# Fitting a helical minibinder to a sheet of mixed chemistry

A surface that mixes hydrophobic side chains with acidic ones poses an awkward problem: covering the first sheds water favorably, while covering the second costs energy unless the charges find partners. The site on this target, a bacterial DUF3168 domain-containing protein, was such a surface, built from strands and their neighboring loops and turns.

The target sequence: MDIRAYIEEKTGLPTAEVAFPNEQKLPYVIILDNTGEDGDDYHAQLLSHELAVEFYAQRIDPRNEKKLEDIFKKQKWKVKKARTWIKSEGMFETIYETNFIEKR

The starting design, an 86-residue minibinder: MKEDEYRKLSKRFRKAFRYYAEAAPELIEEFRGLIRKLARKLVATEDEEEDEDILEEMQELIEEFRRLAEKAKERYERRTGRRRRR

A model of the two together, with the target as the first chain:
């Protein structure tokens, strides 16, 4: 599953892995997805994910947060949510963290 | 890959930020900006030596943050009478 593309499609928000290479107009999404394979060489059928979805907006934006949260509900991901103001950027950062297993 | 190293460092920052959230909120606001700036540089560079320098700078930032945040936590605990254990 291409999580970046899926989030971008379902939300309409510009989405990049790690960072955009150039300054990106708010609002946007960054994802950080740490993956690992579970099983042995004969049965490596499971891919673990440590996923952080970072939503950046000038103001608290319940409408776009709902779009992201609906994705997480549909996927049945249990998320931890935290919001921080980033002083140097003049924006809020809302981070959703989850762990899940993907069958391949 | 440089992205995998960044993802690990980013996780360390998030854990530290959660731990110091009450005591050092302004410091967190400052350091999130520094980290984001370095992440943008890391993605934009095509030079492996510069990648390593950026990742090393991020490691130095987490150590500096922890040092400053611990001082802020000590002041916070004196002012409020609270103590948070690890």
């Amino acid at each position: 599953m291409d999580i970046r593309a899926y989030i971008e499609e379902k939300t309409g928000l510009p989405t990049a892995e790690v960072a955009f290479p150039n300054e990106q107009k708010l609002p946007y999404v960054i994802i950080l997805d740490n993956t690992g394979e579970d099983g042995d060489d004969y049965h490596a059928q499971l891919l673990s994910h440590e996923l952080a979805v970072e939503f950046y907006a000038q103001r608290i934006d319940p409408r776009n947060e709902k779009k992201l949260e609906d994705i997480f509900k549909k996927q049945k991901w249990k998320v931890k949510k935290a919001r921080t103001w980033i002083k140097s950027e003049g924006m809020f950062e809302t981070i959703y963290e989850t762990n899940f297993i993907e069958k391949r | 890959m440089k992205e995998d190293e960044y993802r690990k460092l980013s996780k360390r920052f998030r854990k530290a930020f959660r731990y110091y959230a009450e005591a050092a909120p302004e410091l967190i606001e400052e350091f999130r900006g520094l980290i984001r700036k370095l992440a943008r540089k890391l993605v934009a560079t095509e030079d492996e030596e510069e990648d390593e320098d950026i990742l090393e700078e991020m490691q130095e930032l987490i150590e500096e943050f922890r040092r400053l945040a611990e001082k802020a936590k000590e002041r916070y605990e004196r002012r409020t009478g609270r103590r948070r254990r690890r």

All structures and binding effects here were computed, and only experiments could confirm them. Each mutant was made from, and compared with, the current lead, initially the starting design.

## Arginine in place of Tyr6

Tyr6, on the binder's first helix, rested against the target's Val18 and Leu32. With arginine in its place, the mutant ranked far lower, and no reliable bound arrangement emerged. A flexible, charged side chain was probably a poor substitute for a ring beside two hydrophobic residues.

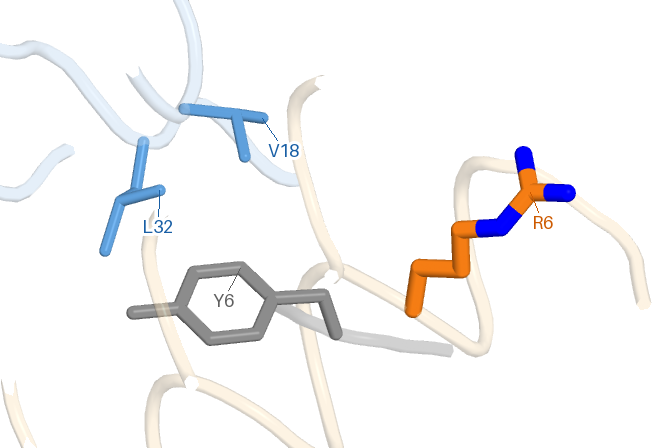
Arginine in place of Tyr6, overlaid on the earlier pose, with the old side chain gray, the new one orange and target residues Val18 and Leu32 blue. The close-ups each come from a single predicted structure, whose polar contacts are dashed; the text goes by what most predictions agree on, which may be fewer bonds.

## Methionine in place of Arg14

Farther along that helix, Arg14 lay against the target's Ile95 and Glu97, forming a salt bridge with the latter. Methionine here made predicted binding much weaker and left the binder's placement uncertain. It offered a long nonpolar chain without the charge, which suggested that hydrophobic contact alone was insufficient.

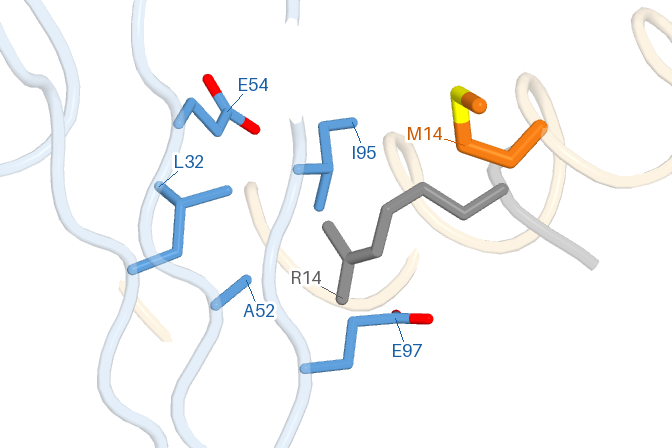
Methionine in place of Arg14, overlaid on the earlier pose near target Ala52, Ile95 and Glu97.

## Lysine in place of Arg14, asparagine in place of Arg18

The binder's Arg14 and Arg18 both paired with the target's Glu97. When they became lysine and asparagine, respectively, computed binding went down sharply, with no dependable pose. One remaining positive charge apparently could not replace two arginines, although the effects of the edits could not be separated.

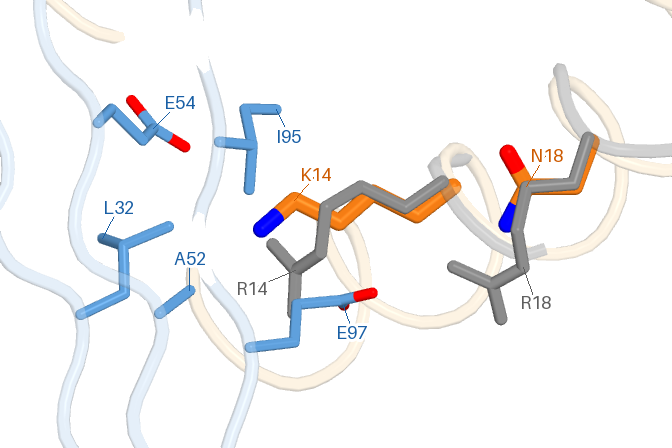
Lysine in place of Arg14 and asparagine in place of Arg18, superimposed on the earlier pose near target Ile95 and Glu97.

## Asparagine in place of Arg14

This mutant changed only Arg14, the neighbor of target Ile95 and Glu97, to asparagine. It ranked far below the current lead and could not be placed with confidence. Short and neutral, asparagine presumably supplied neither the reach nor the charge of arginine.

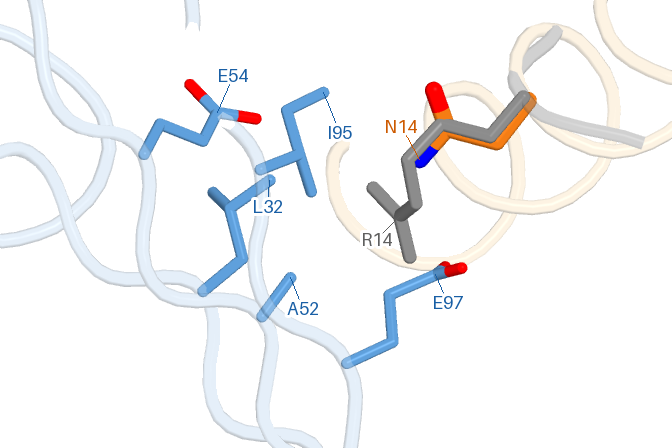
Asparagine in place of Arg14, set on the earlier pose beside target Ala52, Ile95 and Glu97.

## Glutamine in place of Lys11, glutamate in place of Arg32

Lys11 formed a salt bridge with target Glu50, while Arg32, on the binder's second helix, touched target Thr84 and Ile86 and paired with Glu93. With glutamine at 11 and glutamate at 32, the modelled interface deteriorated severely, and no clear pose remained. Neutralizing one charge and reversing another probably suited this acidic surface poorly, but neither edit was tested alone.

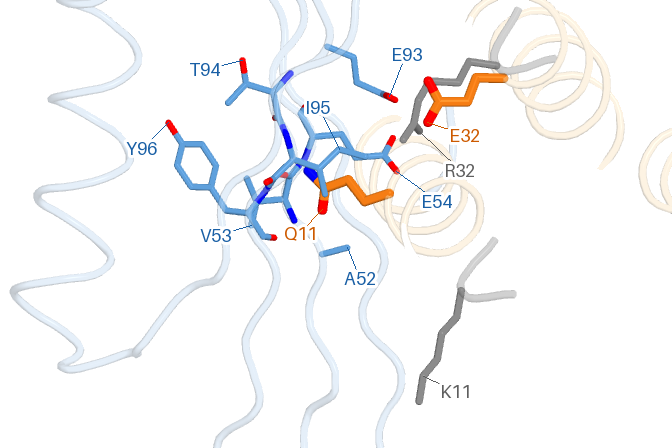
Glutamine in place of Lys11 and glutamate in place of Arg32, overlaid on the earlier pose near target Glu54, Glu93 and Ile95.

## Glutamate in place of Arg40

The binder's Arg40 made a salt bridge with the target's Glu89. Predicted binding was far weaker with glutamate there, and the complex had no trustworthy geometry. The likely reason was that an attractive pair had become two repelling carboxylates.

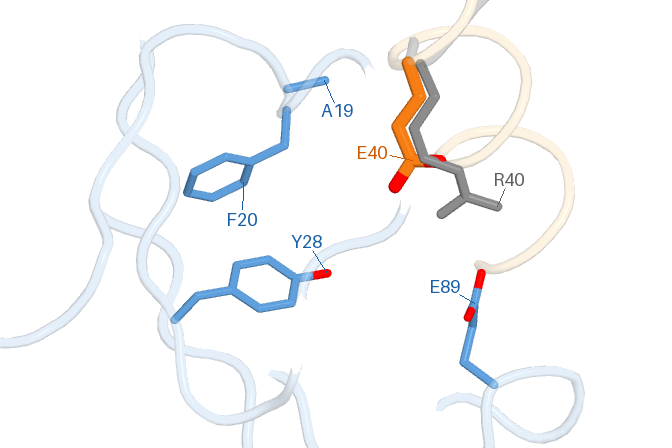
Glutamate in place of Arg40, superimposed on the earlier pose near target Phe20, Tyr28 and Glu89.

## Proline in place of Arg18, histidine in place of Arg40

Proline replaced Arg18, a partner of target Glu97, and histidine replaced Arg40, a partner of target Glu89. The mutant ranked much lower, with its position on the target unresolved. Proline could have disturbed the first helix, and the mostly neutral histidine was unlikely to sustain a salt bridge. Either might have been responsible.

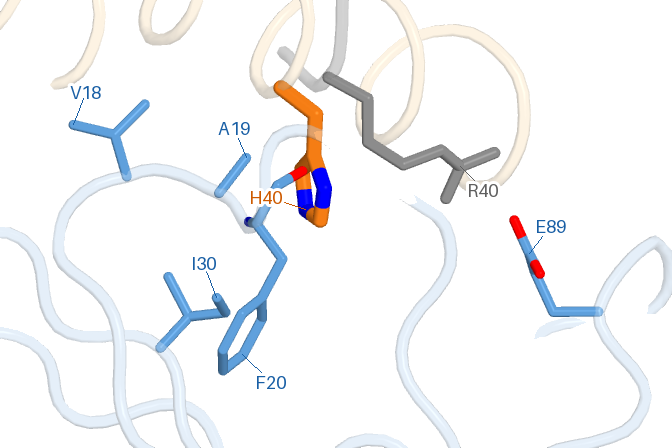
Histidine in place of Arg40, overlaid on the earlier pose near target Ala19, Phe20 and Glu89.

## Lysine in place of Arg7

The binder's Arg7 paired with target Glu17, lay along Leu32, Asp33 and Asn34, and hydrogen-bonded to the Asp33 backbone. With lysine there, computed binding went up, and this mutant became the current lead.

Lys7 kept the packing and the backbone bond but lacked the bridge to Glu17. Elsewhere, binder Arg36 lost its bridge to target Glu89. These contacts did not explain the gain, though they showed that losing a salt bridge need not lower a design's rank.

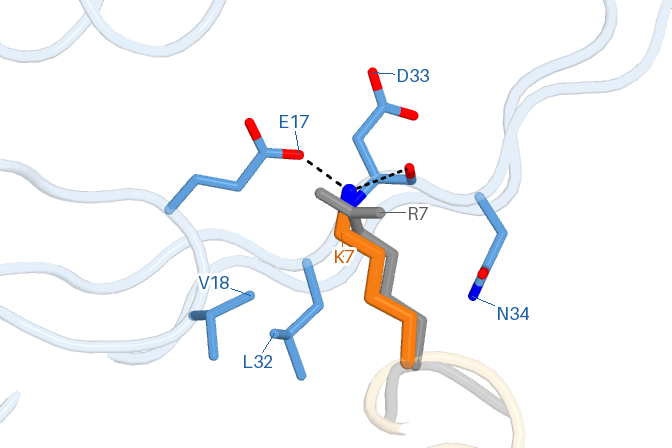
Lysine in place of Arg7, with target Glu17, Leu32, Asp33 and Asn34.

## Arginine in place of Lys37

With Lys7 carried forward, arginine replaced the binder's Lys37, which had no steady contact with the target. Predicted binding was weaker. Arg37 only grazed target Ser88 and Glu89, while binder Arg32 gained a hydrogen bond to target Thr84 and lost a salt bridge with Glu54. That indirect exchange may have been unfavorable.

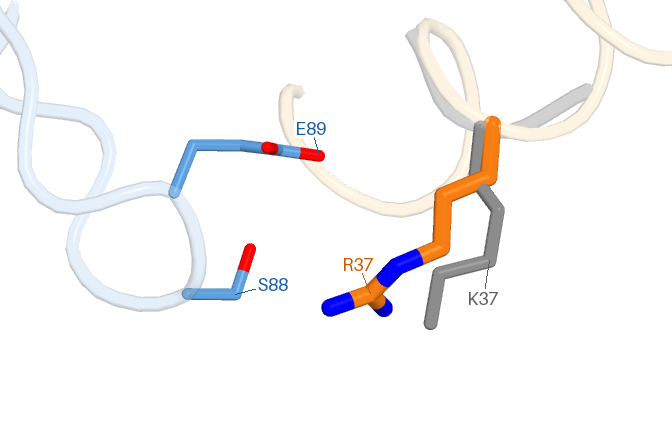
Arginine in place of Lys37, beside target Ser88 and Glu89.

## Lysine in place of Ala39

Ala39, on the binder's second helix, made only light contact with the target's loop residues Val18 and Ala19. Putting lysine there sent computed binding steeply down, and no convincing pose was found. One possibility was that the long, positive side chain competed for space with the binder's Arg36, a helical turn away.

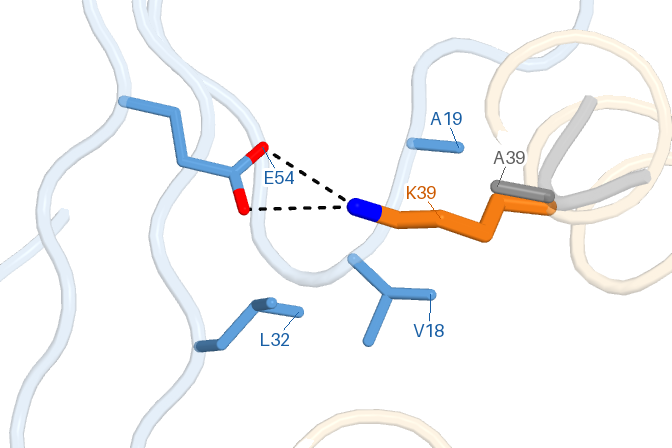
Lysine in place of Ala39, with target Val18, Ala19, Leu32 and Glu54.

## Phenylalanine in place of Arg36

In the current lead, Arg36 hydrogen-bonded to the backbone of target Val18, paired with Glu54 and leaned on Tyr56. The modelled interface deteriorated greatly when phenylalanine replaced it, leaving the binding geometry in doubt. The ring could supply neither polar interaction, and apparently nothing else in this mutant compensated.

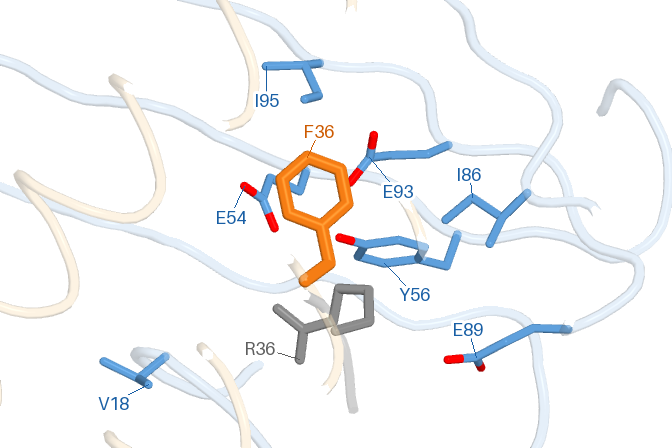
Phenylalanine in place of Arg36, set on the earlier pose near target Val18, Glu54 and Tyr56.

## Tyrosine in place of Ser10

The binder's small Ser10 just brushed the target's Leu32 and Glu54. A tyrosine there ranked far lower. The new ring did contact both residues and hydrogen-bonded to Glu54, but binder Arg32 lost its bridge to that same glutamate. Binder Lys7 also left target Asn34, and binder Glu29 traded contact with target Trp85 for a bond to the Lys87 backbone. The added bulk seemed to win local contacts at the expense of the wider fit.

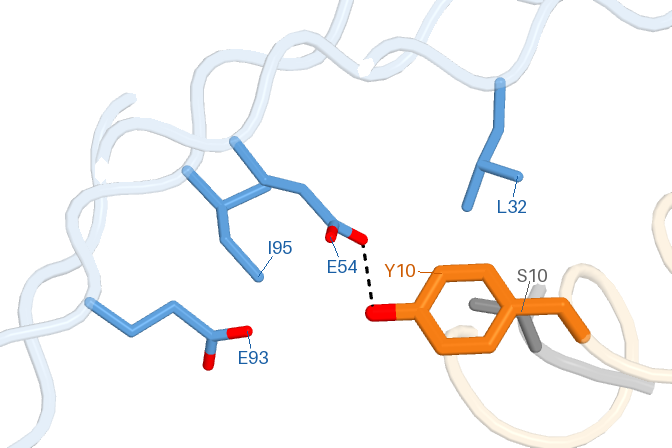
Tyrosine in place of Ser10, among target Leu32, Glu54, Glu93 and Ile95.

## Valine in place of Tyr6, phenylalanine in place of Arg36

Valine replaced Tyr6, which covered target Val18 and Leu32, and phenylalanine replaced Arg36, which engaged target Val18, Glu54 and Tyr56. Predicted binding was much weaker, without a credible pose. Phenylalanine alone had already fared similarly, so little could be learned about valine except that it offered no rescue.

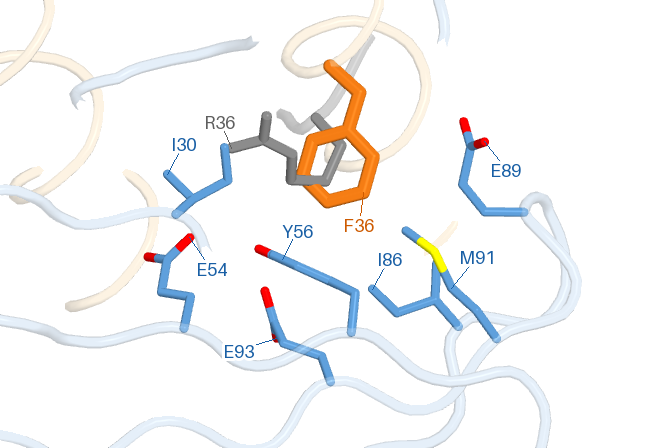
Phenylalanine in place of Arg36, with target Glu54, Tyr56, Glu89 and Met91.

## Phenylalanine in place of Arg36, lysine in place of Ala39

Phenylalanine again replaced Arg36, the partner of target Val18, Glu54 and Tyr56, while lysine replaced Ala39, which skimmed target Val18 and Ala19. The modelled interface improved, and both edits joined Lys7 in the current lead.

Phe36 settled against target Tyr56, Glu89 and Met91. Lys39 lay on target Ala19 and hydrogen-bonded to the Val18 backbone, as Arg36 had done. Other contacts shifted too: target Val18 lost binder Tyr6 and Val43 but gained Lys7, which also exchanged its packing against target Asn34 for a hydrogen bond from its own backbone. Binder Lys11 now pressed against target Glu50.

Each edit alone had ranked far lower, so the gain belonged to the pair. They plausibly divided arginine's job, with the ring providing packing and lysine supplying the charge and backbone bond, now free of a competing neighbor.

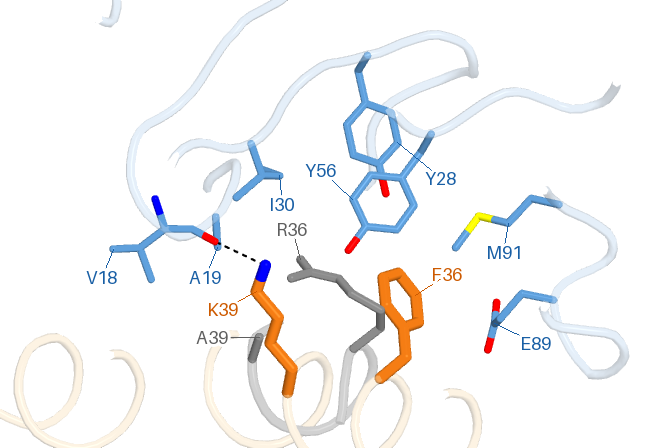
Phenylalanine in place of Arg36 and lysine in place of Ala39, with target Val18, Ala19, Tyr56, Glu89 and Met91.

## Glycine in place of Lys39

Glycine removed the Lys39 side chain that had touched target Ala19 and bonded to the Val18 backbone. Computed binding went down a long way. Gly39 hardly reached the loop, and renewed contacts from binder Tyr6 to target Val18, and from binder Val43 to target Val18 and Pro21, did not compensate. The lost hydrogen bond was a likely cause, and glycine may also have loosened the helix.

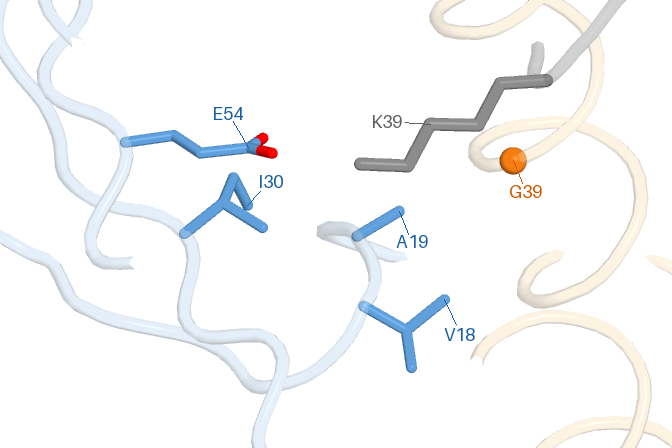
Glycine in place of Lys39, near target Val18, Ala19, Ile30 and Glu54.

## Arginine in place of Lys7 and of Phe36

Lys7 contacted target Val18, Leu32, Asp33 and Asn34, and Phe36 sat against target Tyr56, Glu89 and Met91. Returning both to arginine gave a mutant that ranked far lower and had no well-defined pose. Arg36 and Lys39 were together again, consistent with their suspected conflict, though the edit at position 7 could also have contributed.

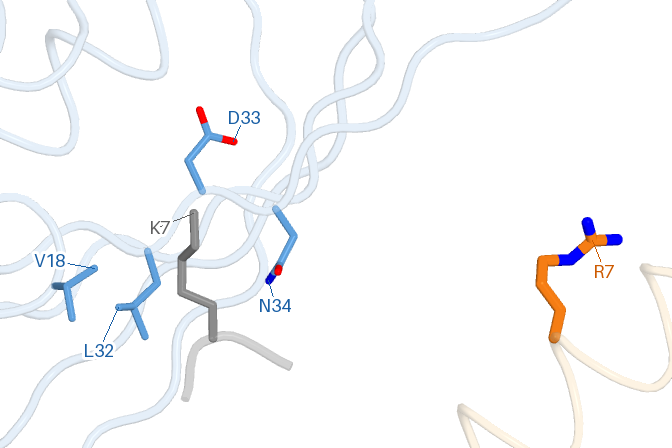
Arginine in place of Lys7, overlaid on the earlier pose near target Val18, Leu32, Asp33 and Asn34.

## Histidine in place of Phe36, glycine in place of Lys39

Histidine replaced the Phe36 ring beside target Tyr56, Glu89 and Met91, and glycine replaced Lys39 at target Val18 and Ala19. Predicted binding was far weaker. His36 still touched Tyr56 and Met91 and added a hydrogen bond to target Tyr28, but Gly39 scarcely met the loop. Binder Tyr6 and Val43 returned to target Val18. Since glycine alone had caused a large drop, histidine's own effect remained unclear.

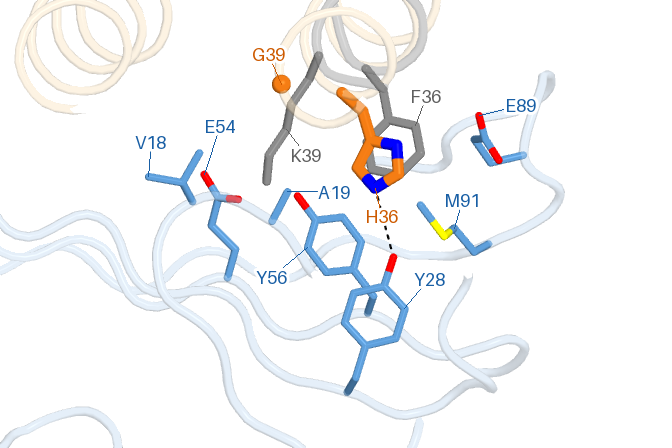
Histidine in place of Phe36 and glycine in place of Lys39, with target Val18, Ala19, Tyr28, Tyr56 and Met91.

## Glycine in place of Arg32

In the current lead, Arg32 lay against target Thr84, hydrogen-bonded to it and paired with Glu93. With glycine there, the modelled interface deteriorated badly, and the binder could not be reliably positioned. Losing those interactions probably mattered, as might glycine's poor support for a helix.

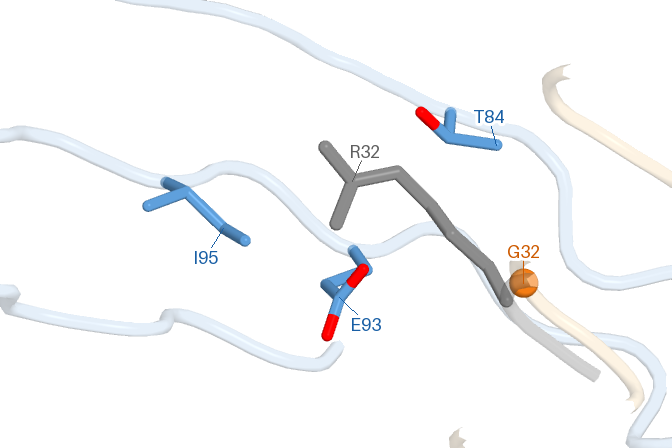
Glycine in place of Arg32, superimposed on the earlier pose near target Thr84, Glu93 and Ile95.

## Proline in place of Glu48

Glu48, on the binder's third helix, had no lasting contact with the target. Proline there left computed binding essentially unchanged, and the edit was not kept. Pro48 likewise made no steady contact, which probably helped explain the tolerance.

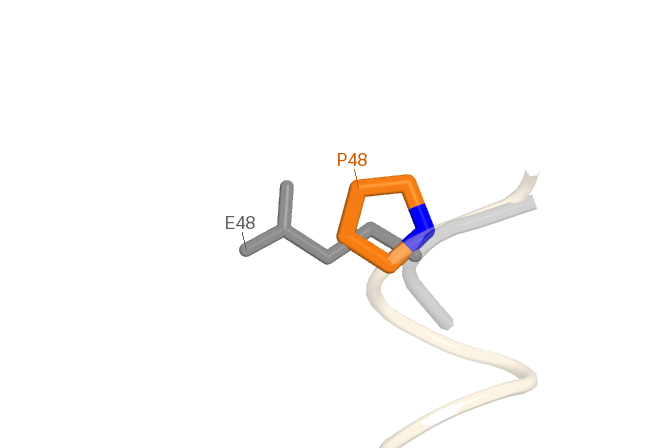
Proline in place of Glu48, with no target residue near enough to be drawn.

## Lys7, Phe36 and Lys39 together

The best design overall carried lysine in place of Arg7, phenylalanine in place of Arg36 and lysine in place of Ala39. It ranked far higher than the starting design, and its interface was predicted with confidence.

Its sequence: MKEDEYKKLSKRFRKAFRYYAEAAPELIEEFRGLIFKLKRKLVATEDEEEDEDILEEMQELIEEFRRLAEKAKERYERRTGRRRRR

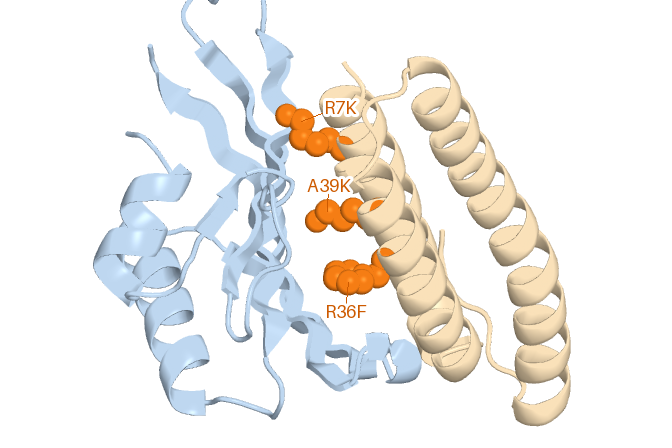
The whole final complex, with the target pale blue, the binder pale orange and the side chains that differ from the start as orange spheres.

## What the target wanted from a binder

The predictions favored two helices presenting long, positive side chains to the target's glutamates: binder Lys11 to Glu50, Arg14 and Arg18 to Glu97, Arg32 to Glu93, and Arg40 to Glu89. Single edits supported this at positions 14, 32 and 40, whereas 11 and 18 were only changed alongside others. Near target Leu32, the preferred binder residues were an aromatic Tyr6, lysine over arginine at 7, and a small Ser10.

On the second helix, the favored arrangement coupled Phe36, against target Tyr56 and Met91, with Lys39, bonded to the backbone of target Val18. The changes to avoid, by these predictions, were making either of those edits without the other, removing or reversing the charges at 14, 32 and 40, adding bulk at 10, and putting arginine at 6 or 37.